A phenylalanine sits on a helix of the target, a Mov34/MPN/PAD-1 protein from Planctomycetia, among leucine and methionine side chains and with basic residues nearby. A 63-residue helical minibinder is designed against this surface. The structures and outcomes here all come from structure prediction, and no binding is measured.

Target sequence: MPPFRLVIPRPVFEEMLSHARADRPNECCGLLAGVVEANVGRVRKLHRLVNELASPVAFRSESRSLFAAMKAMRQAGTDVLAVYHSHPLSDPIPSRHDLAQNYSERVVNLIVGLVPEPPDVRAWWLNGTGYSAAEWRVEAVNPA

Starting binder: MSISAEERERLRRFARLFVEIGNPRLDLDGLREKLAGISREEFDEEALEFFLEELERFAREAQ

Backbone model:
């Protein structure tokens, strides 16, 4: 499947940051669900997941929260466009753990870096041994 | 048998994601118990069985 450009509504982007801040000092994780049309992935909803590791340097999604998200997406007719997690203590660059354990080639991987304020958010395509930048943007409020 | 090819592919994508970002040593029996109370209005039995079959397959492949 060819890559898509990820478009995130501002309220969803702000909710992602809120989730990441709330879970500090641990990594948070979640899903951005939506649809792909004409090589654009438009996010419609965020699903918070539970990081069962309770760790500042790693995450693993707890099965009940992941299944609840899947059920909601099936009912809405949406797919996962992105998986996000936070880096409370490091740059928003995929870690060795991210590449080995928390990897999917079919979705964008967003990392919320919490070291700076405001958070440094980066998006990546992962391919098992490496990563490349994914195209993404936040939908701006249209100025009057 | 009534779920479409498109729905099967969506469920397969979900199952793969479960394994990739969830627990690679997924507790399938525990998951079945958690899912036992799911309303059929929210998740039909055919789709659930297909999802669990794919989930088991991906979990074995990840070992």
């Amino acid at each position: 499947m060819p890559p898509f450009r990820l478009v995130i509504p501002r309220p969803v982007f702000e909710e992602m940051l809120s989730h990441a801040r709330a879970d500090r000092p641990n990594e948070c994780c979640g899903l951005l669900a939506g649809v792909v049309e004409a090589n654009v992935g438009r996010v419609r909803k965020l699903h918070r997941l539970v990081n069962e590791l309770a760790s500042p340097v790693a995450f693993r999604s707890e099965s009940r929260s992941l299944f609840a998200a899947m059920k909601a997406m099936r009912q809405a007719g949406t797919d996962v466009l992105a998986v996000y997690h936070s880096h409370p203590l490091s740059d928003p660059i995929p870690s060795r753990h991210d590449l080995a354990q928390n990897y999917s080639e079919r979705v964008v991987n967003l990392i919320v870096g919490l070291v700076p304020e405001p958070p440094d958010v980066r998006a990546w395509w992962l391919n098992g041994t490496g990563y490349s930048a994914a195209e993404w943007r936040v939908e701006a409020v249209n100025p009057a | 048998m009534s779920i479409s090819a498109e729905e099967r592919e969506r469920l397969r994508r979900f199952a793969r994601l479960f394994v990739e970002i969830g627990n690679p040593r997924l507790d399938l029996d525990g998951l079945r118990e958690k899912l036992a109370g799911i309303s059929r209005e929210e998740f039909d039995e055919e789709a659930l069985e297909f999802f669990l079959e794919e989930l088991e397959r991906f979990a074995r492949e990840a070992q």

Each trial mutates the best binder so far, called the parent sequence, and is compared with it.

## Trial 1: E7D/G22S/F51W

What does E7D/G22S/F51W do to the starting binder? Glu7 forms a salt bridge with the target's Arg74, Gly22 grazes its Arg60 and Ser61, and Phe51, in the third helix, rests on its Phe67 and Met70.

Result: The variant is superior by the score and becomes the parent sequence. Asp7 keeps the salt bridge, Ser22 brushes the target's Gln101, and Trp51 lies against Met70. These contacts do not show which mutation is responsible.

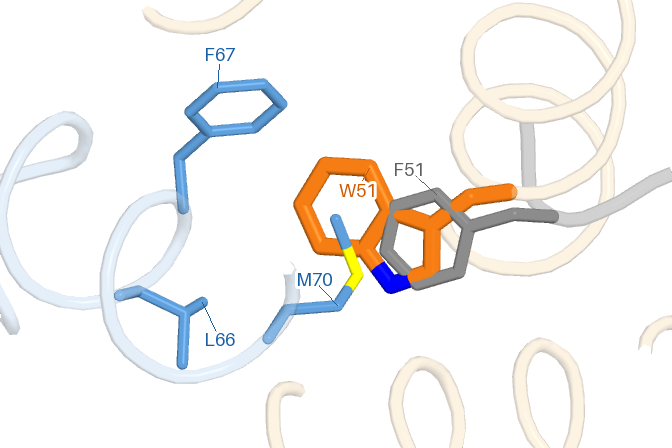
F51W, with the old side chain in gray, the new one in orange, and the target's Leu66, Phe67 and Met70 in blue. These views use one predicted model apiece and draw its polar contacts as dashes; the discussion ignores those that don't recur across predictions.

## Trial 2: V19L

Is there room for V19L? Val19, in the first helix, has no consistent contact with the target.

Result: The calculation strongly disfavors it, and the mutation is dropped. The binder can no longer be placed reliably. Interface contacts do not explain this; leucine may disturb the binder's own packing.

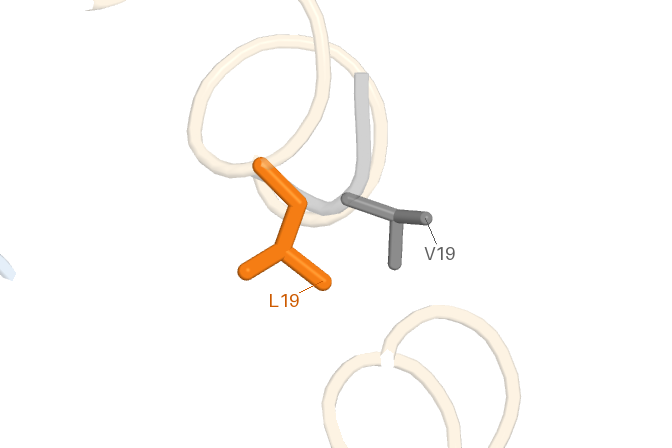
V19L, with no target residue near enough to be drawn.

## Trial 3: L11F/E41K

How does the binder take an added ring and a reversed charge, L11F/E41K? Leu11, in the first helix, touches the target's Met70, while the loop residue Glu41 has no regular partner.

Result: The pair is far inferior by the score and is discarded. No dependable binding mode emerges. Phenylalanine might crowd Met70, or lysine might be unwelcome near a basic target helix.

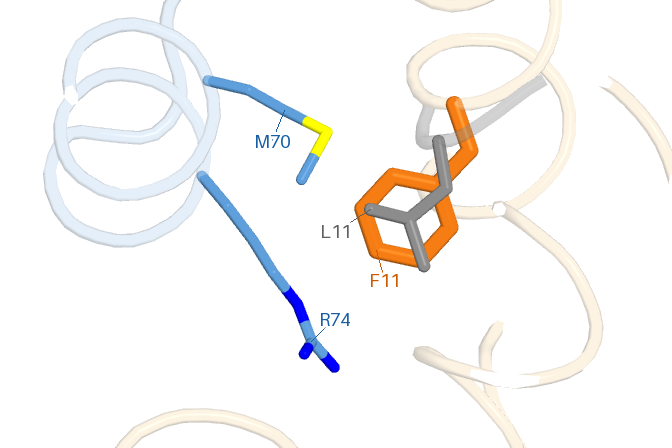
L11F beside the target's Met70 and Arg74.

## Trial 4: F18L/E20M/L48W

What follows from F18L/E20M/L48W? Phe18 lies against the target's Leu66, and Leu48 against its Phe67. Glu20 hydrogen-bonds to the target's Ser104 and pairs with its Arg106.

Result: Predicted binding is weaker, so the parent sequence stays. Leu18 still meets Leu66, but Met20 trades the polar bonds for contact with the target's Tyr103, and Trp48 loses Phe67. Either loss could matter, and new contacts with the target's Ser61 and Arg64 apparently do not compensate.

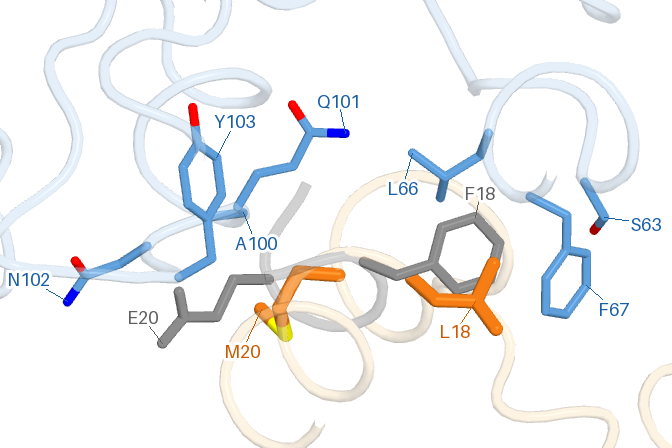
F18L and E20M, with target residues including Leu66, Phe67 and Tyr103.

## Trial 5: N23H

Does N23H matter in the loop after the first helix? Asn23 only skims the target's Phe59 and Gln101.

Result: The score is essentially unchanged, and Asn23 is retained. Histidine just reaches Gln101, which suggests that neither side chain contributes much.

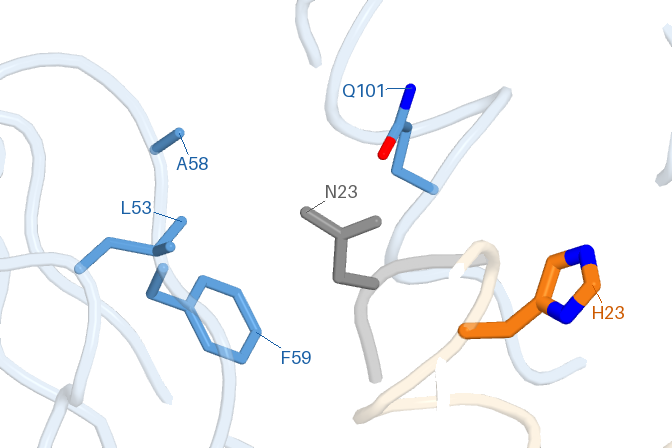
N23H near the target's Phe59 and Gln101.

## Trial 6: R16E/E41M

What happens with R16E/E41M? Arg16, in the first helix, lies against the target's Arg106 despite their shared positive charge. Glu41 has no lasting target contact.

Result: The mutations are expected to hurt badly and are not kept. Neither new residue engages the target, so the salt bridge one might imagine between Glu16 and Arg106 does not appear. Arginines can stack, and that packing may be useful. However, Glu41 is also replaced here, as in trial 3, and its loss could contribute.

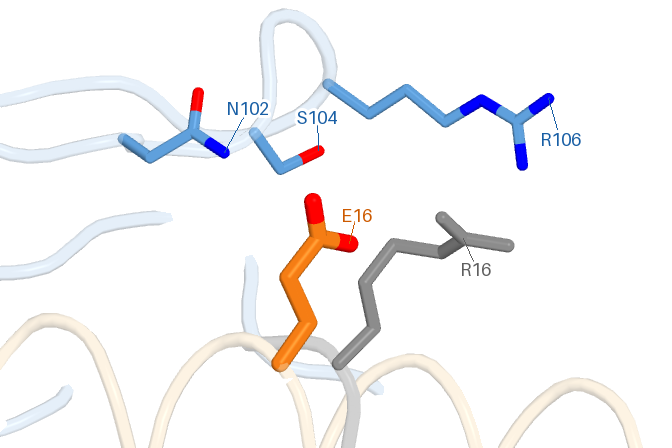
R16E with the target's Asn102, Ser104 and Arg106.

## Trial 7: E42I

Does a hydrophobic side chain suit this loop, as in E42I? Glu42 makes only glancing contact with the target's Lys71.

Result: The calculation disfavors isoleucine, and Glu42 stays. Ile42 does settle against Lys71, but the binder's Leu48 loses the target's Phe67. An acid probably complements this lysine better, even at a distance.

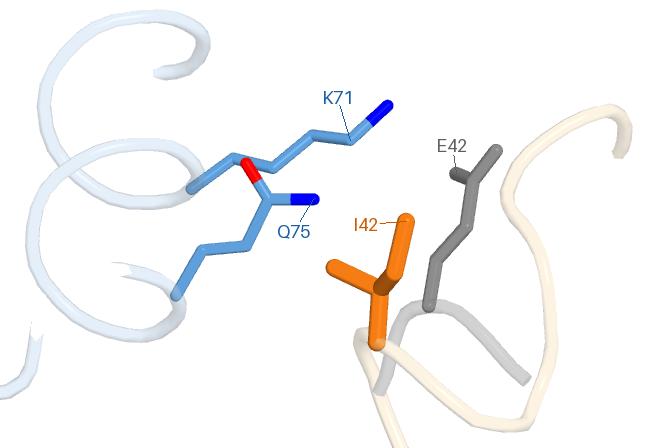
E42I near the target's Lys71 and Gln75, with the old binder laid onto the new pose.

## Trial 8: D7H

Can histidine stand in for aspartate in D7H? Asp7, early in the first helix, leans on the target's Arg74 and forms a salt bridge with it.

Result: Predicted binding is much weaker, and the mutation is rejected. The model finds no trustworthy arrangement of the complex. Glutamate and aspartate both pair with Arg74, so the negative charge is probably what histidine lacks.

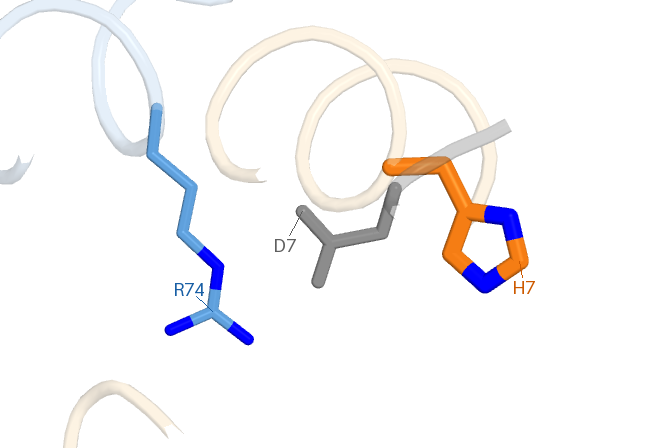
D7H by the target's Arg74, with the variant laid onto the earlier design's pose.

## Trial 9: S22Y

What does a much larger side chain do in S22Y? Ser22, at the end of the first helix, lightly touches the target's Gln101.

Result: Tyrosine is inferior by the score, so serine remains. Tyr22 reaches the target's Leu53 and hydrogen-bonds to its Glu62. Elsewhere, the binder's Arg10 loses a hydrogen bond to the backbone of the target's Gly77, and its Phe43 leaves the target's Arg74. The bulky ring may shift the whole binder.

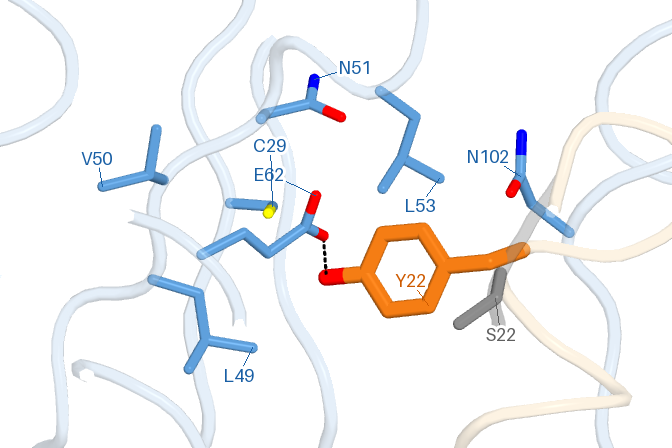
S22Y among target residues including Leu53, Glu62 and Asn102.

## Trial 10: R13V/F43Y

How does R13V/F43Y fare? Arg13, in the first helix, forms a salt bridge with the target's Asp79. The loop residue Phe43 nestles among the target's Phe67, Met70, Lys71 and Arg74.

Result: The pair is heavily disfavored by the calculation and is set aside. The binder's position becomes uncertain. Valine cannot form the salt bridge, and tyrosine adds a hydroxyl at a packed site; this trial alone cannot separate the two effects.

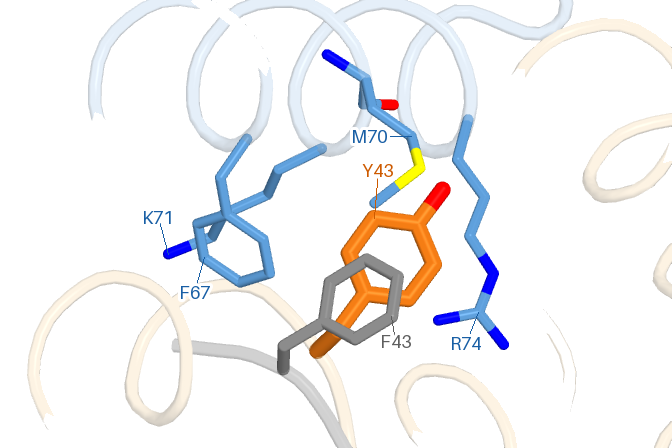
F43Y with the target's Phe67, Met70, Lys71 and Arg74, the variant laid onto the earlier design's pose.

## Trial 11: L17F

Does a ring fit midway along the first helix, as in L17F? Leu17 rests on Val80 and Val83, both in strands of the target.

Result: Predicted binding is stronger, and L17F joins the parent sequence. Phe17 touches the target's Leu31, Val80, Ser104 and Val107, while the binder's Ile21 gains contact with the target's Asn102. The broad ring probably fills this largely hydrophobic patch more completely.

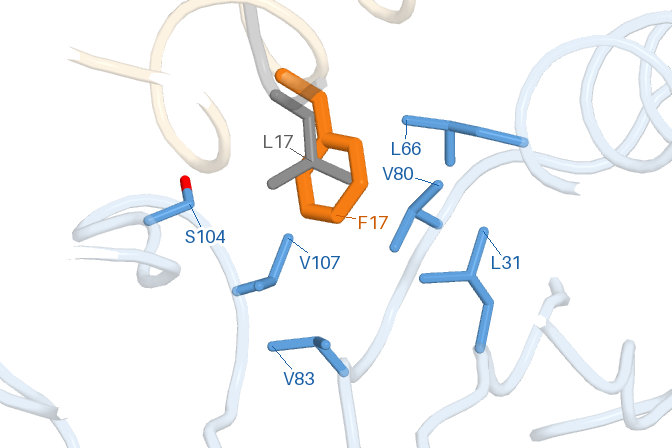
L17F among target residues including Leu31, Val80, Val83 and Val107.

## Trial 12: F14M/F18Q/L35Q

What comes of F14M/F18Q/L35Q? Phe14 sits against the target's Met70 and Met73, Phe18 against its Ser63 and Leu66, and Leu35, in the second helix, against its Phe67.

Result: The variant is far inferior by the score and goes no further. The new side chains keep most of those partners, though the binder's Ile21 loses Leu66. Burying polar glutamines against a hydrophobic surface is a likely cost, but no single mutation can be blamed.

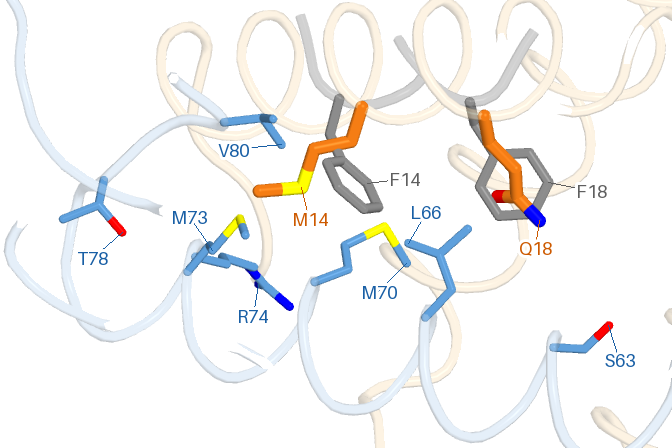
F14M and F18Q, with target residues including Leu66, Met70 and Met73.

## Trial 13: F43Y

What does F43Y do by itself? In the current parent sequence, Phe43 contacts the target's Phe67, Lys71 and Arg74.

Result: The calculation rates the two about equally, and Phe43 is kept. Tyrosine holds the same partners, although the binder's Glu42 slips off Lys71. This points to R13V as the likelier cause in trial 10, with the caveat that the parent sequence has since gained Phe17.

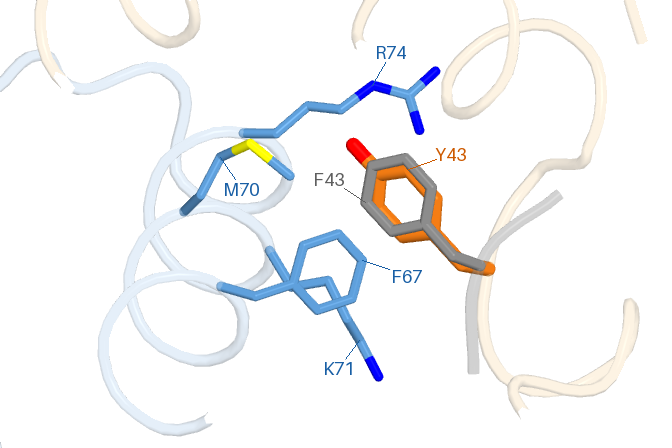
F43Y beside the target's Phe67, Met70, Lys71 and Arg74.

## Trial 14: R13H/R25Q/W51Y

How does the interface respond to R13H/R25Q/W51Y? Arg13 pairs with the target's Asp79, the loop residue Arg25 lies near its similarly charged Arg60, and Trp51 now rests on its Phe67.

Result: The set is expected to hurt and is not adopted. His13 and Gln25 have no stable target contacts, while Tyr51 covers Phe67 and Met70. The missing Asp79 salt bridge is a plausible cause, consistent with trial 10, though it is not isolated.

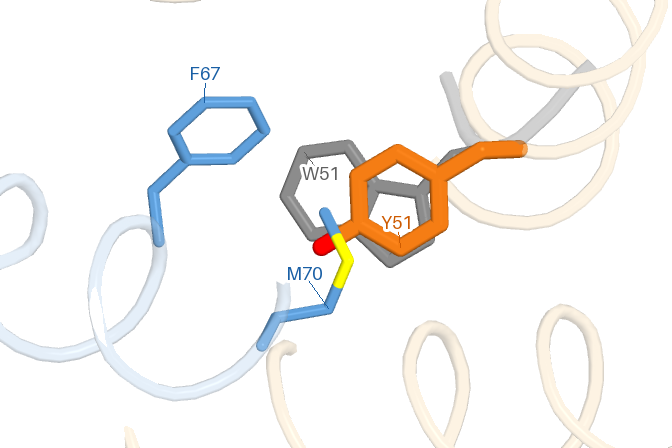
W51Y against the target's Phe67 and Met70.

## Trial 15: E20G

What if a side chain is removed, as in E20G? Glu20, in the first helix, hydrogen-bonds to the target's Ser104 and forms a salt bridge with its Arg106.

Result: Glycine gives weaker predicted binding, so Glu20 stays. Gly20 merely skims the target loop from Gln101 to Tyr103. The binder's Arg16 also loses Arg106, and its Phe17 loses Ser104, suggesting that the glutamate holds its neighbors against this loop.

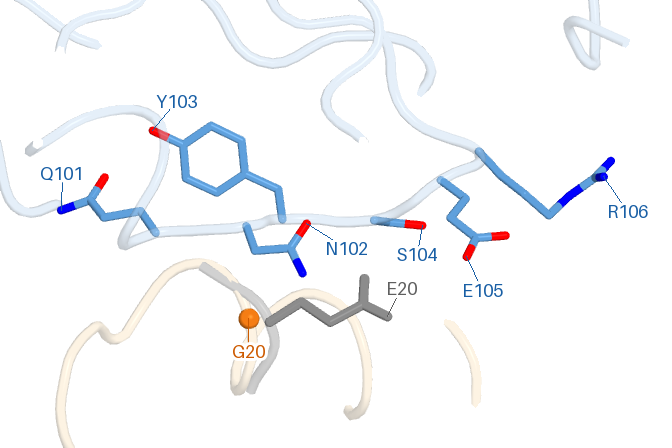
E20G facing the target loop from Gln101 to Arg106.

## Trial 16: R25Y/K34Y

What happens when tyrosines replace two basic residues in R25Y/K34Y? Arg25 is close to the target's Arg60, and Lys34, in the second helix, grazes its Arg64.

Result: The calculation favors the pair, and both enter the parent sequence. Tyr25 lies against Arg60 and Tyr34 against Arg64. Each swap removes a like charge and offers a ring that can stack with arginine. That may explain the gain, though their separate shares are unknown.

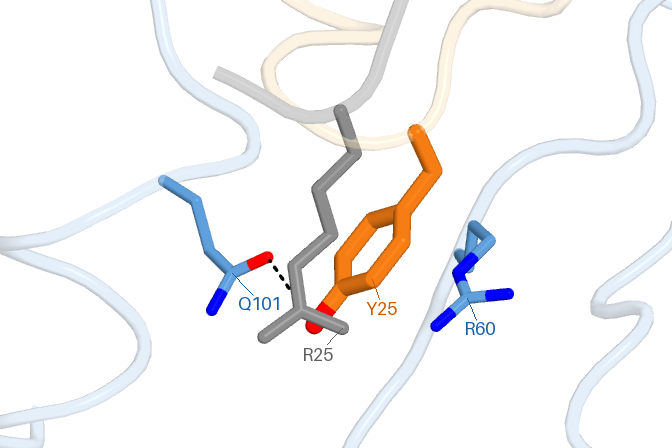
R25Y with the target's Arg60 and Gln101.

## Trial 17: E20Q

Can an amide do the work of an acid in E20Q? Glu20 still bonds to the target's Ser104 and Arg106, and glutamine is similar in size but uncharged.

Result: Glutamine is inferior by the score and is not kept. Gln20 only brushes the target's Gln101, Tyr103 and Ser104, and the salt bridge and hydrogen bond are gone. Since methionine and glycine lose them too, the negative charge appears to be what counts.

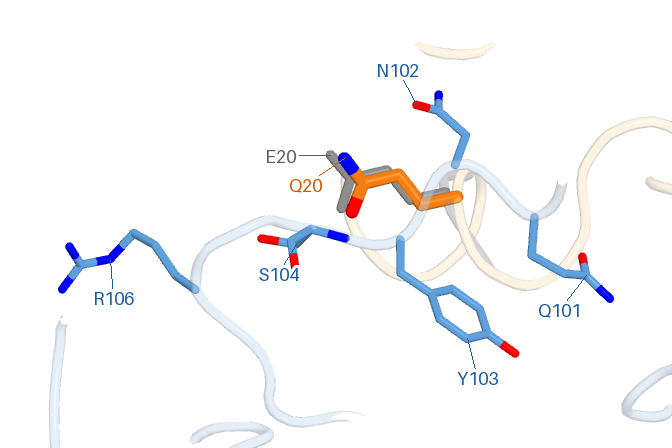
E20Q near the target's Gln101, Tyr103, Ser104 and Arg106.

## What this target wants

The best design is the variant from trial 16, carrying E7D/L17F/G22S/R25Y/K34Y/F51W. It is far superior to the start by the score, and its interface is predicted with confidence.

Final binder: MSISAEDRERLRRFARFFVEISNPYLDLDGLREYLAGISREEFDEEALEFWLEELERFAREAQ

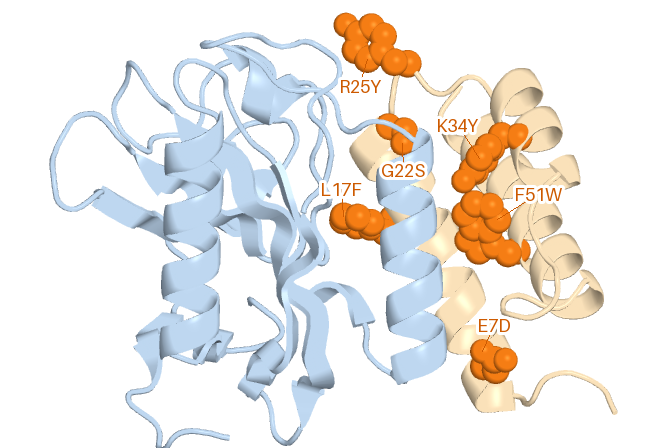
The final complex, with the target in pale blue, the binder in pale orange, and side chains that differ from the start as orange spheres.

The predictions favor a hydrophobic center. The binder's Phe14, Phe18 and Ile21 cover the target's Leu66, Met70 and Met73, while its Leu35, Ile38, Phe43, Leu48 and Trp51 surround the target's Phe67. Position 43 accepts phenylalanine or tyrosine. The clearest single gain is phenylalanine at position 17, against the target's Leu31, Val80 and Val107.

Around that center, the predictions favor complementary charges: an acid at binder position 7 for the target's Arg74, and glutamates at 20 for its Ser104 and Arg106 and at 42 for its Lys71. The binder's Arg10 and Arg13 pair with the target's Asp79, and its Asp44 with Arg74. Tyrosines at 25 and 34, tested together, suit the target's Arg60 and Arg64.

The calculations advise against removing the acid at binder position 7, 20 or 42, and against leucine at 19 or tyrosine at 22. With less certainty, because the mutations come in groups, they also discourage glutamines in the hydrophobic center, larger residues at 11 or 48, and replacing Arg13, Arg16 or Glu41.